Nanobody substitutions against a bacterial vacuolar ATPase F subunit

The target is the F subunit of a bacterial vacuolar H+-transporting two-sector ATPase. The site spans parts of two helices, neighboring strands and a short loop.

Target sequence: MDFYVIGDEHMVLGFGLVGIPGTIVSSGDQMLDEIKSVIEKNVKIIMVNERIADSVRDKIETMILKMDFPLVIEIPDRNGPLPDRKSLRELLKSSIGFSL

Starting nanobody (VHH): QVQLQESGGGSVQAGGSLKLSCAASGRTSSIGPTGWFRQAPGQDREFVATILSDGSTYYADSVKGRFTISRDNAKNTGYLQMNSLKPEDTAVYYCAASRRDVVFFPEAYDYWGQGTQVTVSS

The predicted pose of the binder on its target:
């Protein structure tokens, strides 16, 4: 599994439309706890809601500091649900320089 | 740990109805949302329905308007009312649950039942 989403309901449902599983959280503490759980799922990229991650960003960075995977990227609310997989590919390219 | 047990499966003619139950036992305080998946022979598990912690529901397009998910928190039991059944609904039906609200994908759910067979003949 390449991707996993941790965010609000709007974000999780939106990424679900393009085939990406996720968990709905409402706080930074829930997000931290869920990141720990999702690391065990062999994902390469965890996409987190930027607004929720804001209060725990330093803790997320510390948690993954010694790990090659997963990468954690923040998705702003303005990116919302993606209309198709082409849009997801472009988002990843612009956010982290991901190719293929 | 949490254990899930499905019941209510069986055989029915097309157009008929069945009501599935999913009883949870063990540390049920560690679960929130529940969902139903189904698997026909030779197929991957397919999402059917999920009810979230706040009572919001989501359905696969193939069952919308015919199936209704619900739960009784006092009994730690979830339900799937299946109306207007079709032969293509024939499958093993699985109850699933998770600690946090998740939708659509089997990989997101933490706990699974053993499955109950539903057979719809034409």
């Amino acid at each position: 599994m390449d991707f996993y989403v941790i965010g609000d309901e709007h974000m999780v449902l939106g990424f679900g439309l393009v085939g990406i599983p996720g968990t709905i959280v409402s706080s930074g503490d829930q997000m931290l706890d869920e990141i720990k759980s999702v690391i065990e799922k062999n994902v390469k990229i965890i996409m987190v809601n930027e607004r929720i991650a804001d209060s725990v960003r330093d803790k997320i960075e510390t948690m993954i500091l010694k790990m090659d995977f997963p990468l954690v990227i923040e998705i702003p609310d303005r990116n919302g649900p993606l209309p198709d997989r082409k849009s997801l590919r472009e988002l990843l390219k612009s956010s982290i320089g991901f190719s293929l | 740990q949490v254990q899930l047990q499905e019941s209510g499966g069986g055989s029915v003619q097309a157009g008929g109805s069945l009501k599935l139950s999913c009883a949870a036992s063990g540390r049920t305080s560690s679960i929130g949302p529940t969902g139903w998946f189904r698997q026909a022979p030779g197929q991957d598990r397919e999402f059917v329905a999920t009810i979230l912690s706040d009572g919001s529901t989501y359905y696969a397009d193939s069952v919308k308007g015919r199936f209704t998910i619900s739960r009784d928190n006092a009994k730690n039991t979830g339900y799937l009312q299946m109306n207007s059944l079709k032969p293509e609904d024939t499958a093993v039906y699985y109850c699933a649950a998770s600690r946090r609200d998740v939708v659509f994908f089997p990989e997101a759910y933490d706990y699974w039942g053993q499955g109950t067979q539903v057979t719809v003949s034409s």

Numbering runs sequentially along each chain, with no antibody scheme. All structures and binding effects here are computed, and none is a laboratory measurement. The reference is the best design so far, initially the starting nanobody. Substitutions are always in the binder.

Trial 1 combines V102->I and F105->Y in CDR3 and gives a much poorer predicted binder. In the reference, V102 rests on target T23, while F105 covers target G16, G19, I20 and P21. The variant cannot be placed reliably, so it is only a guess that a hydroxyl suits this nonpolar patch badly.

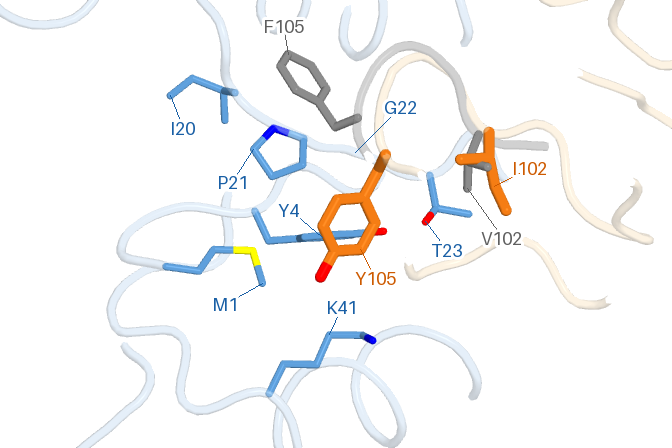
F105->Y and V102->I near target I20, P21 and T23, with old side chains gray, new ones orange and target residues blue. The close-ups each come from a single predicted structure, whose polar contacts are dashed; the text counts only contacts that most of the models share.

Trial 2 pairs V102->I with F104->Y and is predicted to impair binding severely. F104, also in CDR3, normally lies against the helix at target L13 and G16. Again no dependable pose emerges, and either the shared isoleucine or the tyrosine could be responsible.

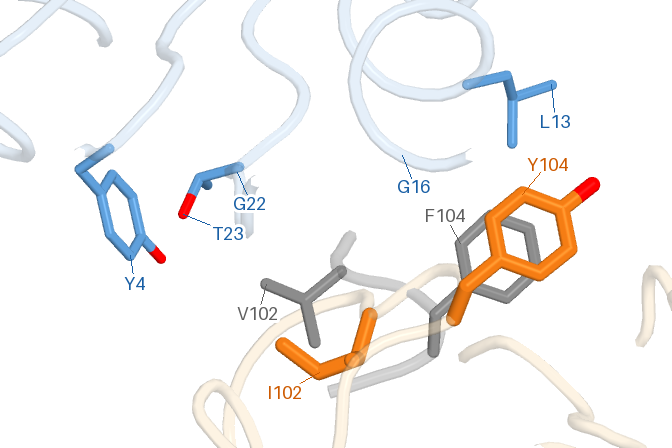
F104->Y and V102->I with target L13, G16 and T23.

Trial 3, L52->I and D54->S in CDR2, outperforms in silico and becomes the reference. Position 52 only grazes the target before and after. D54 sat near target E9, so a neutral serine plausibly relieves repulsion, even without a lasting contact of its own. The pose also shifts, costing binder R99 its bonds to target E34 and S37, which makes credit hard to assign.

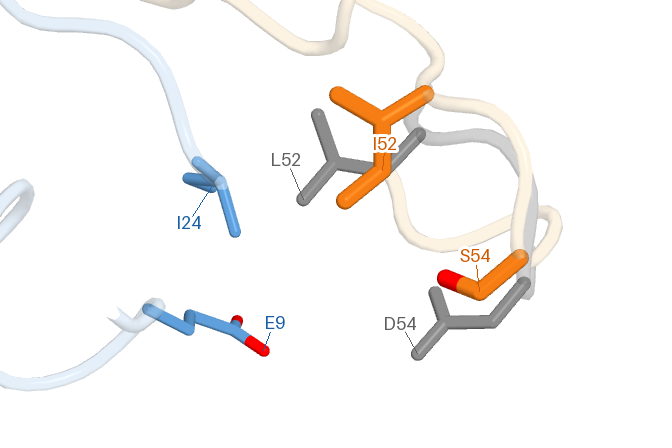
L52->I and D54->S with target E9 and I24.

Trial 4 tries R100->M and Y109->V in CDR3, a pair computed to be strongly unfavorable. R100 lay along target T23, Q30 and E34 and formed a salt bridge with D33, whereas Y109 had no consistent contact. The new pose is uncertain. Methionine may be too nonpolar beside these acids, or losing Y109 may unsettle the loop.

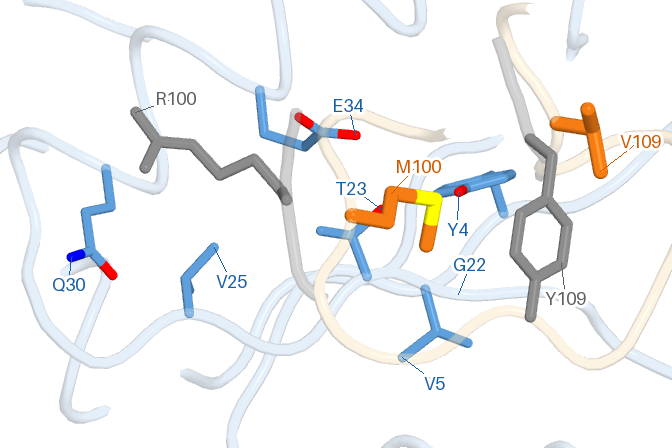
R100->M and Y109->V, laid onto the earlier design's pose, with target T23, Q30 and E34.

With I52->M and F105->W, trial 5 underperforms badly in silico. I52 only brushed target I24, while F105 covered the patch from G16 to P21. Tryptophan may fit that surface less well, but there is no reliable pose in which to check.

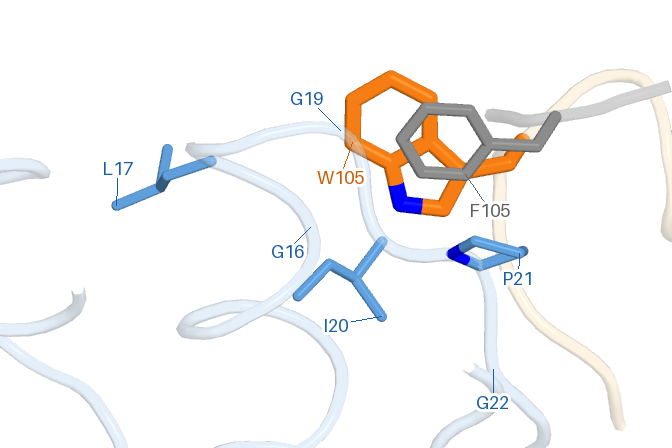
F105->W with target G16, G19, I20 and P21.

Trial 6, F105->Y with A108->R, is a far poorer predicted binder. It alters the ring on that same patch and puts a long, charged side chain where CDR3 alanine touched target Y4. The complex is too uncertain to separate the effects.

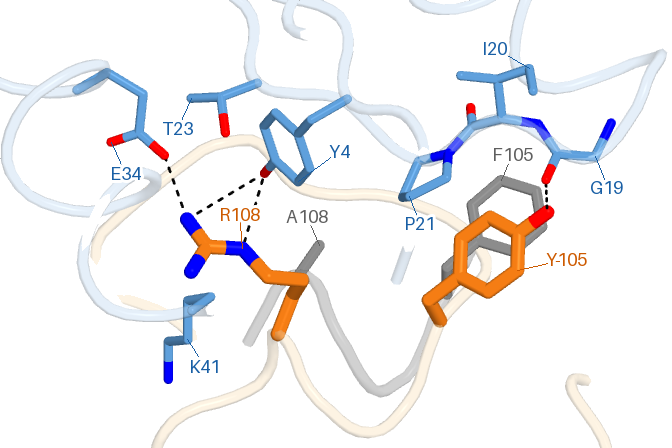
F105->Y and A108->R with target Y4, I20 and P21.

In trial 7, Y58->L and V103->H are predicted to impair binding sharply. Y58 in CDR2 hydrogen-bonded to target E9 and leaned on L13, while V103 in CDR3 skimmed V12, L13 and G22. Leucine cannot make that bond, and histidine brings polarity to a greasy spot. Both are tentative explanations, since the variant has no trustworthy placement.

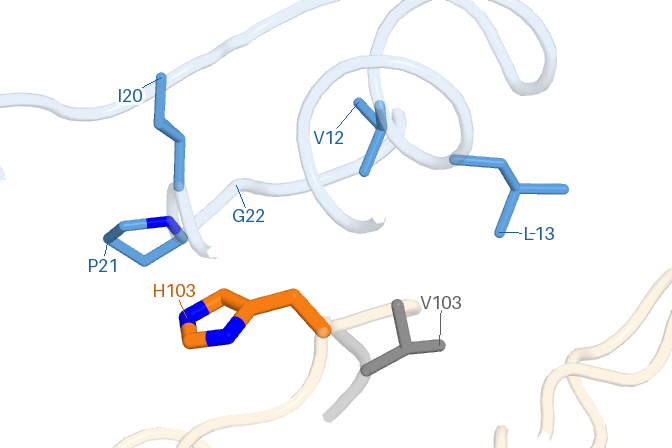
V103->H with target V12, L13 and G22.

Trial 8 introduces G32->K and A108->Q, is computed to be favorable, and is carried forward. Position 32 in CDR1 has no persistent contact either way. Where alanine simply touched target Y4, glutamine hydrogen-bonds to Y4 and the G22 backbone and rests against P21. Its amide is a plausible source of the gain, though the pose shifts too: binder S56 gains a hydrogen bond to target E9, and R100 loses its bridge to D33.

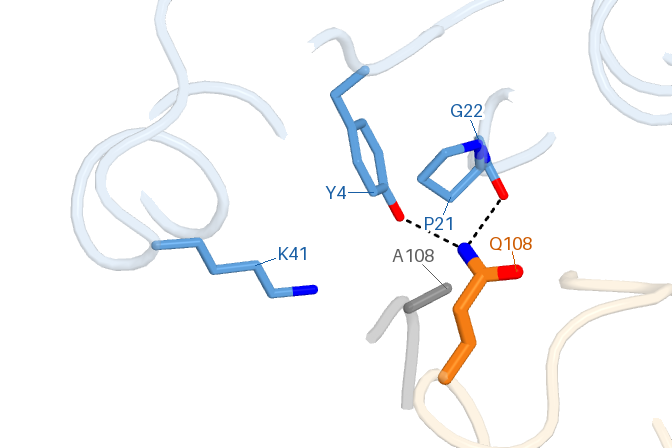
A108->Q with target Y4, P21 and G22.

Trial 9, F104->W and F105->H, underperforms by a wide margin in silico. W104 keeps target L13 and G16, reaches L17 and hydrogen-bonds to the L13 backbone. H105 bonds to the G16 backbone but loses I20. The new bonds apparently do not make up for disturbing the phenylalanines' nonpolar fit.

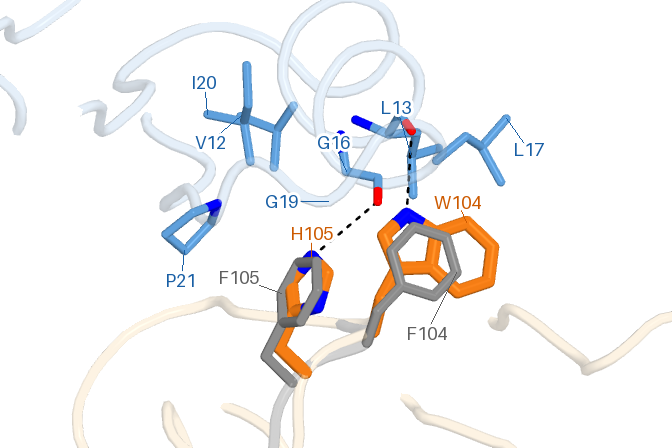
F104->W and F105->H with target L13, G16, L17 and I20.

Trial 10 makes S98->A and V103->M in CDR3, yielding a better predicted binder that takes over as the reference. Neither residue at 98 engages the target consistently. V103 touched target L13 in the outgoing reference, and methionine spans both L13 and I24. A longer, flexible hydrophobe probably fills this space better, although an indirect contribution from A98 is possible.

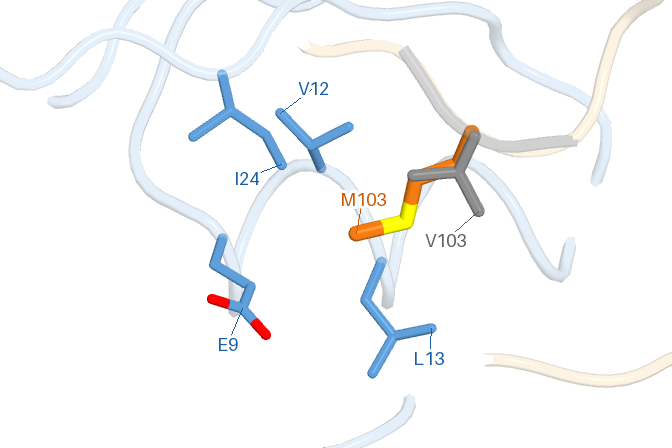
V103->M with target L13 and I24.

The substitutions in trial 11, D101->M and F104->Y, are computed to be highly unfavorable. CDR3 position 101 keeps its contact and backbone hydrogen bond with target I24. Y104 retains L13 and G16 but loses L17, which F104 reaches in this reference. That modest difference does not fully explain so large a drop.

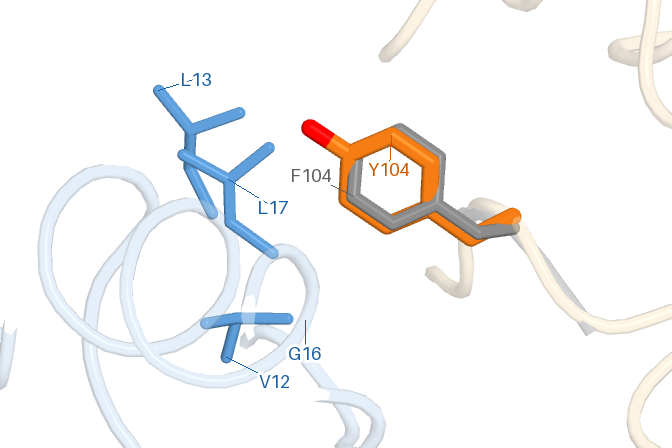
F104->Y with target L13, G16 and L17.

Trial 12, M103->T with F105->G, is predicted to impair binding greatly. Threonine holds target L13 but no longer reaches I24, and glycine gives up the whole patch from G16 to P21. Less buried nonpolar surface is the likely cause.

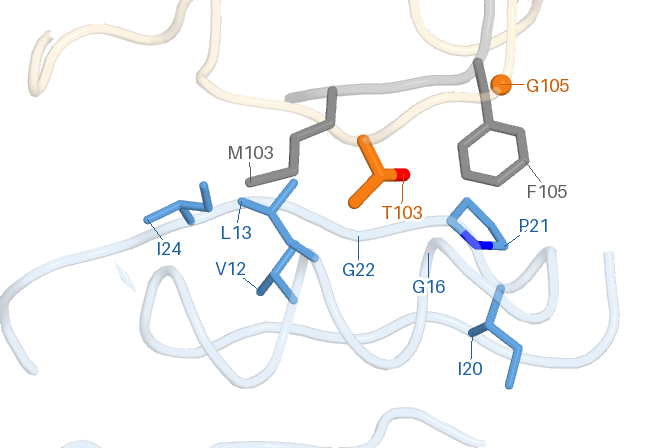
M103->T and F105->G with target L13, G16, I20, P21 and I24.

Trial 13 brings Y58->H and R100->N and leaves predicted binding about the same, so the reference stays. Histidine preserves the hydrogen bond to target E9 and the L13 contact. Asparagine stays against T23 and replaces arginine's current salt bridge to E34 with a hydrogen bond, suggesting that a neutral polar group can serve here.

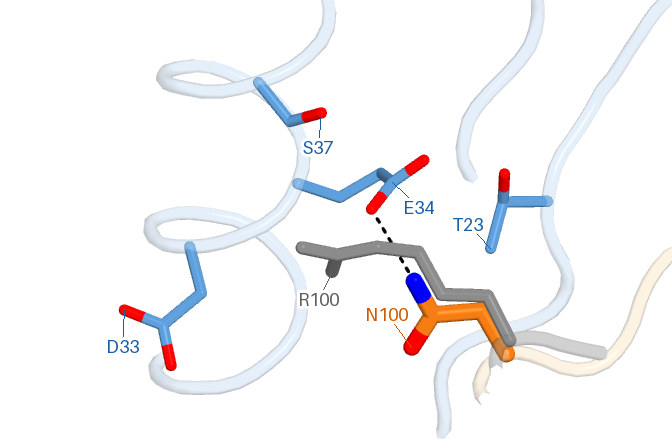
R100->N with target T23, D33 and E34.

Trial 14, V102->S and Q108->S, gives a substantially poorer predicted binder. Serine 108 still hydrogen-bonds to target Y4 and the G22 backbone, and position 102 only skims G22 and T23 in both designs. These contacts do not account for the loss. An effect on CDR3 shape is conceivable.

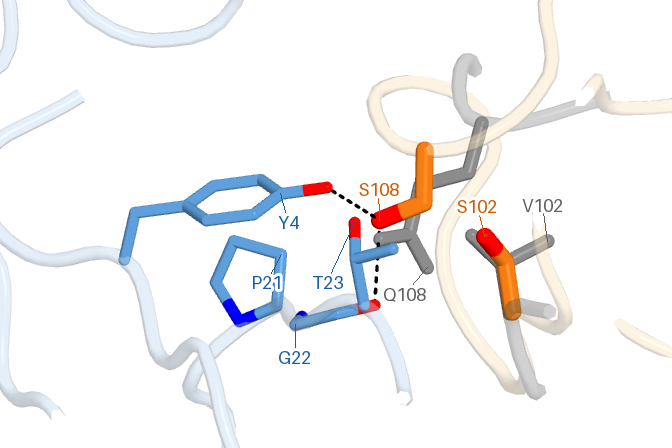
Q108->S and V102->S with target Y4, G22 and T23.

S54->Y and F105->M, in trial 15, underperform heavily in silico. S54 hydrogen-bonds to target E9 in this reference, and tyrosine bonds to S26 instead. M105 keeps G19 and P21 but loses G16 and I20, so a flexible chain seems to cover this patch less well than a phenyl ring.

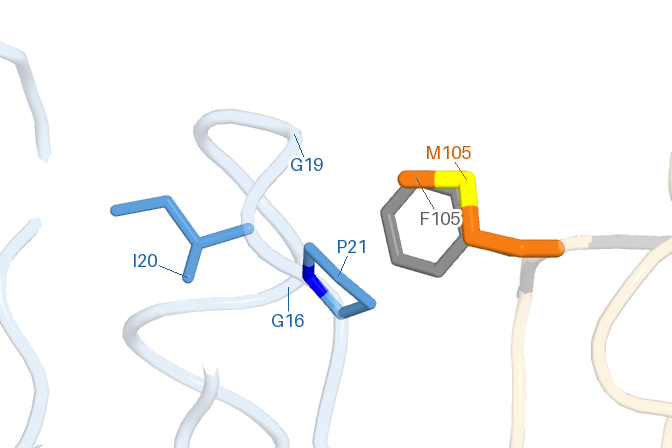
F105->M with target G16, G19, I20 and P21.

Trial 16 combines F105->G and Q108->I and is computed to be very unfavorable. Glycine retains only a glancing contact with target P21. Isoleucine sits against M1 and Y4 but cannot make glutamine's hydrogen bonds. A new backbone bond between binder M103 and target G22 apparently falls short of compensating.

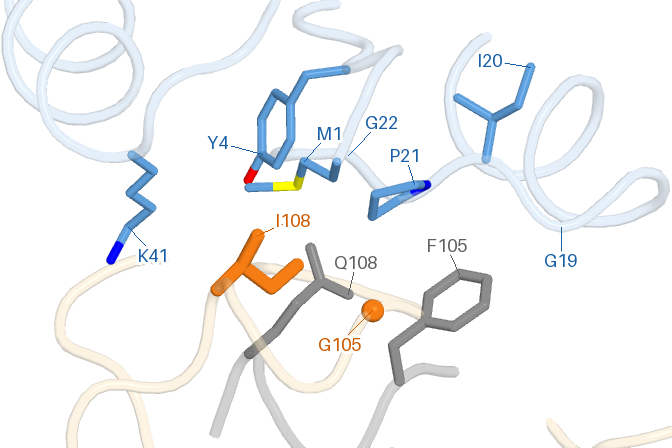
Q108->I and F105->G with target M1, Y4, P21 and G22.

Trial 17, I52->E and D101->S, is predicted to impair binding drastically. I52 now rests against target E9, so glutamate could introduce repulsion there. D101 lay against target I24, bonded backbone to backbone. Without a credible pose for the variant, the cause remains open.

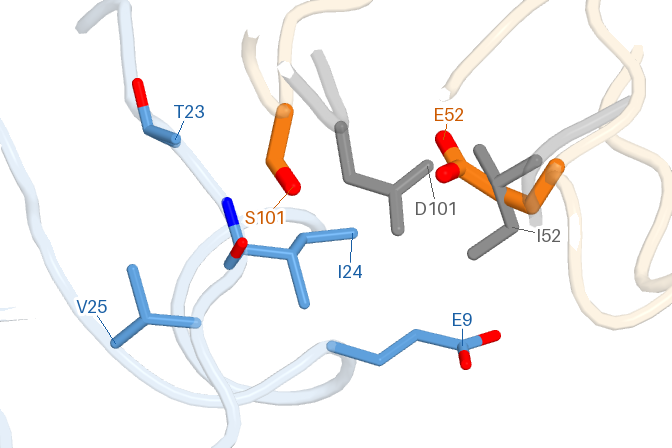
D101->S and I52->E, laid onto the earlier design's pose, with target E9 and I24.

Trial 18, Y58->S and R100->K, performs on a par with the reference in silico and is not adopted. Lysine keeps target T23 and the E34 salt bridge and adds a hydrogen bond to S37. Serine loses the bond to E9 and only brushes L13. Either Y58 is dispensable or the effects offset each other.

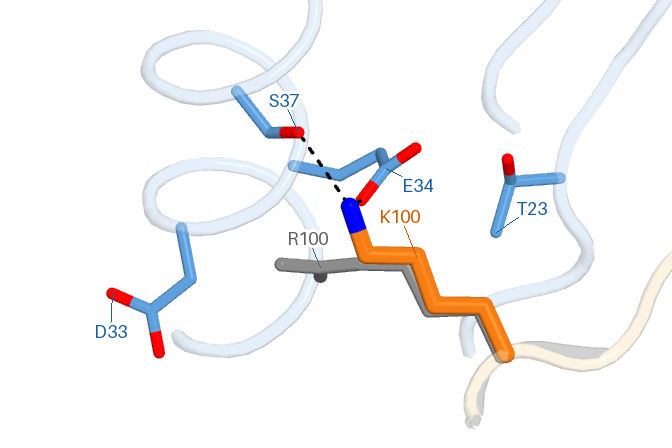
R100->K with target T23, E34 and S37.

The best design overall comes from trial 10 and carries G32->K, L52->I, D54->S, S98->A, V103->M and A108->Q. It is a far better predicted binder than the start, with a confidently modelled interface.

Final sequence: QVQLQESGGGSVQAGGSLKLSCAASGRTSSIKPTGWFRQAPGQDREFVATIISSGSTYYADSVKGRFTISRDNAKNTGYLQMNSLKPEDTAVYYCAAARRDVMFFPEQYDYWGQGTQVTVSS

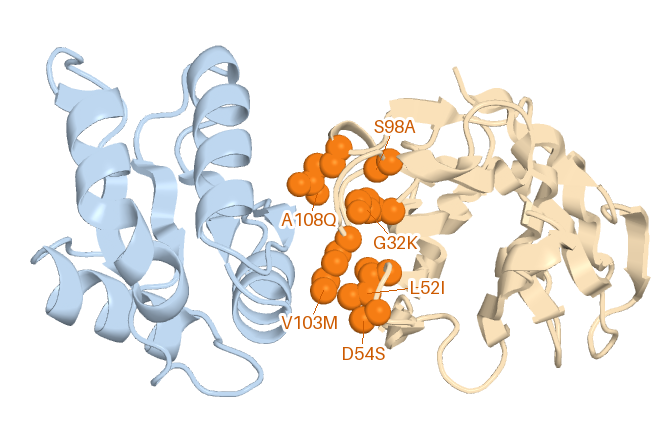
The whole final complex, with the target pale blue, the binder pale orange and side chains that differ from the start as orange spheres.

For this target, the predictions favor a hydrophobic CDR3 core: M103 between target L13 and I24, F104 on L13, G16 and L17, and F105 across G16, G19, I20 and P21. Every variant replacing either phenylalanine fares much worse, as does every one replacing D101 or V102, though each also carries a second substitution.

Around that core, they favor polar partners. Binder D101 pairs its backbone with target I24, Q108 hydrogen-bonds to target Y4 and G22, and the hydroxyls of binder S54, S56 and Y58 meet target E9. Position 100, facing target E34, appears to accept arginine, lysine or asparagine, and position 58 also tolerates histidine or serine in the pairs tried. The predictions argue against acidic side chains near target E9, small or polar residues in the hydrophobic core, and trading the phenylalanines for other aromatics.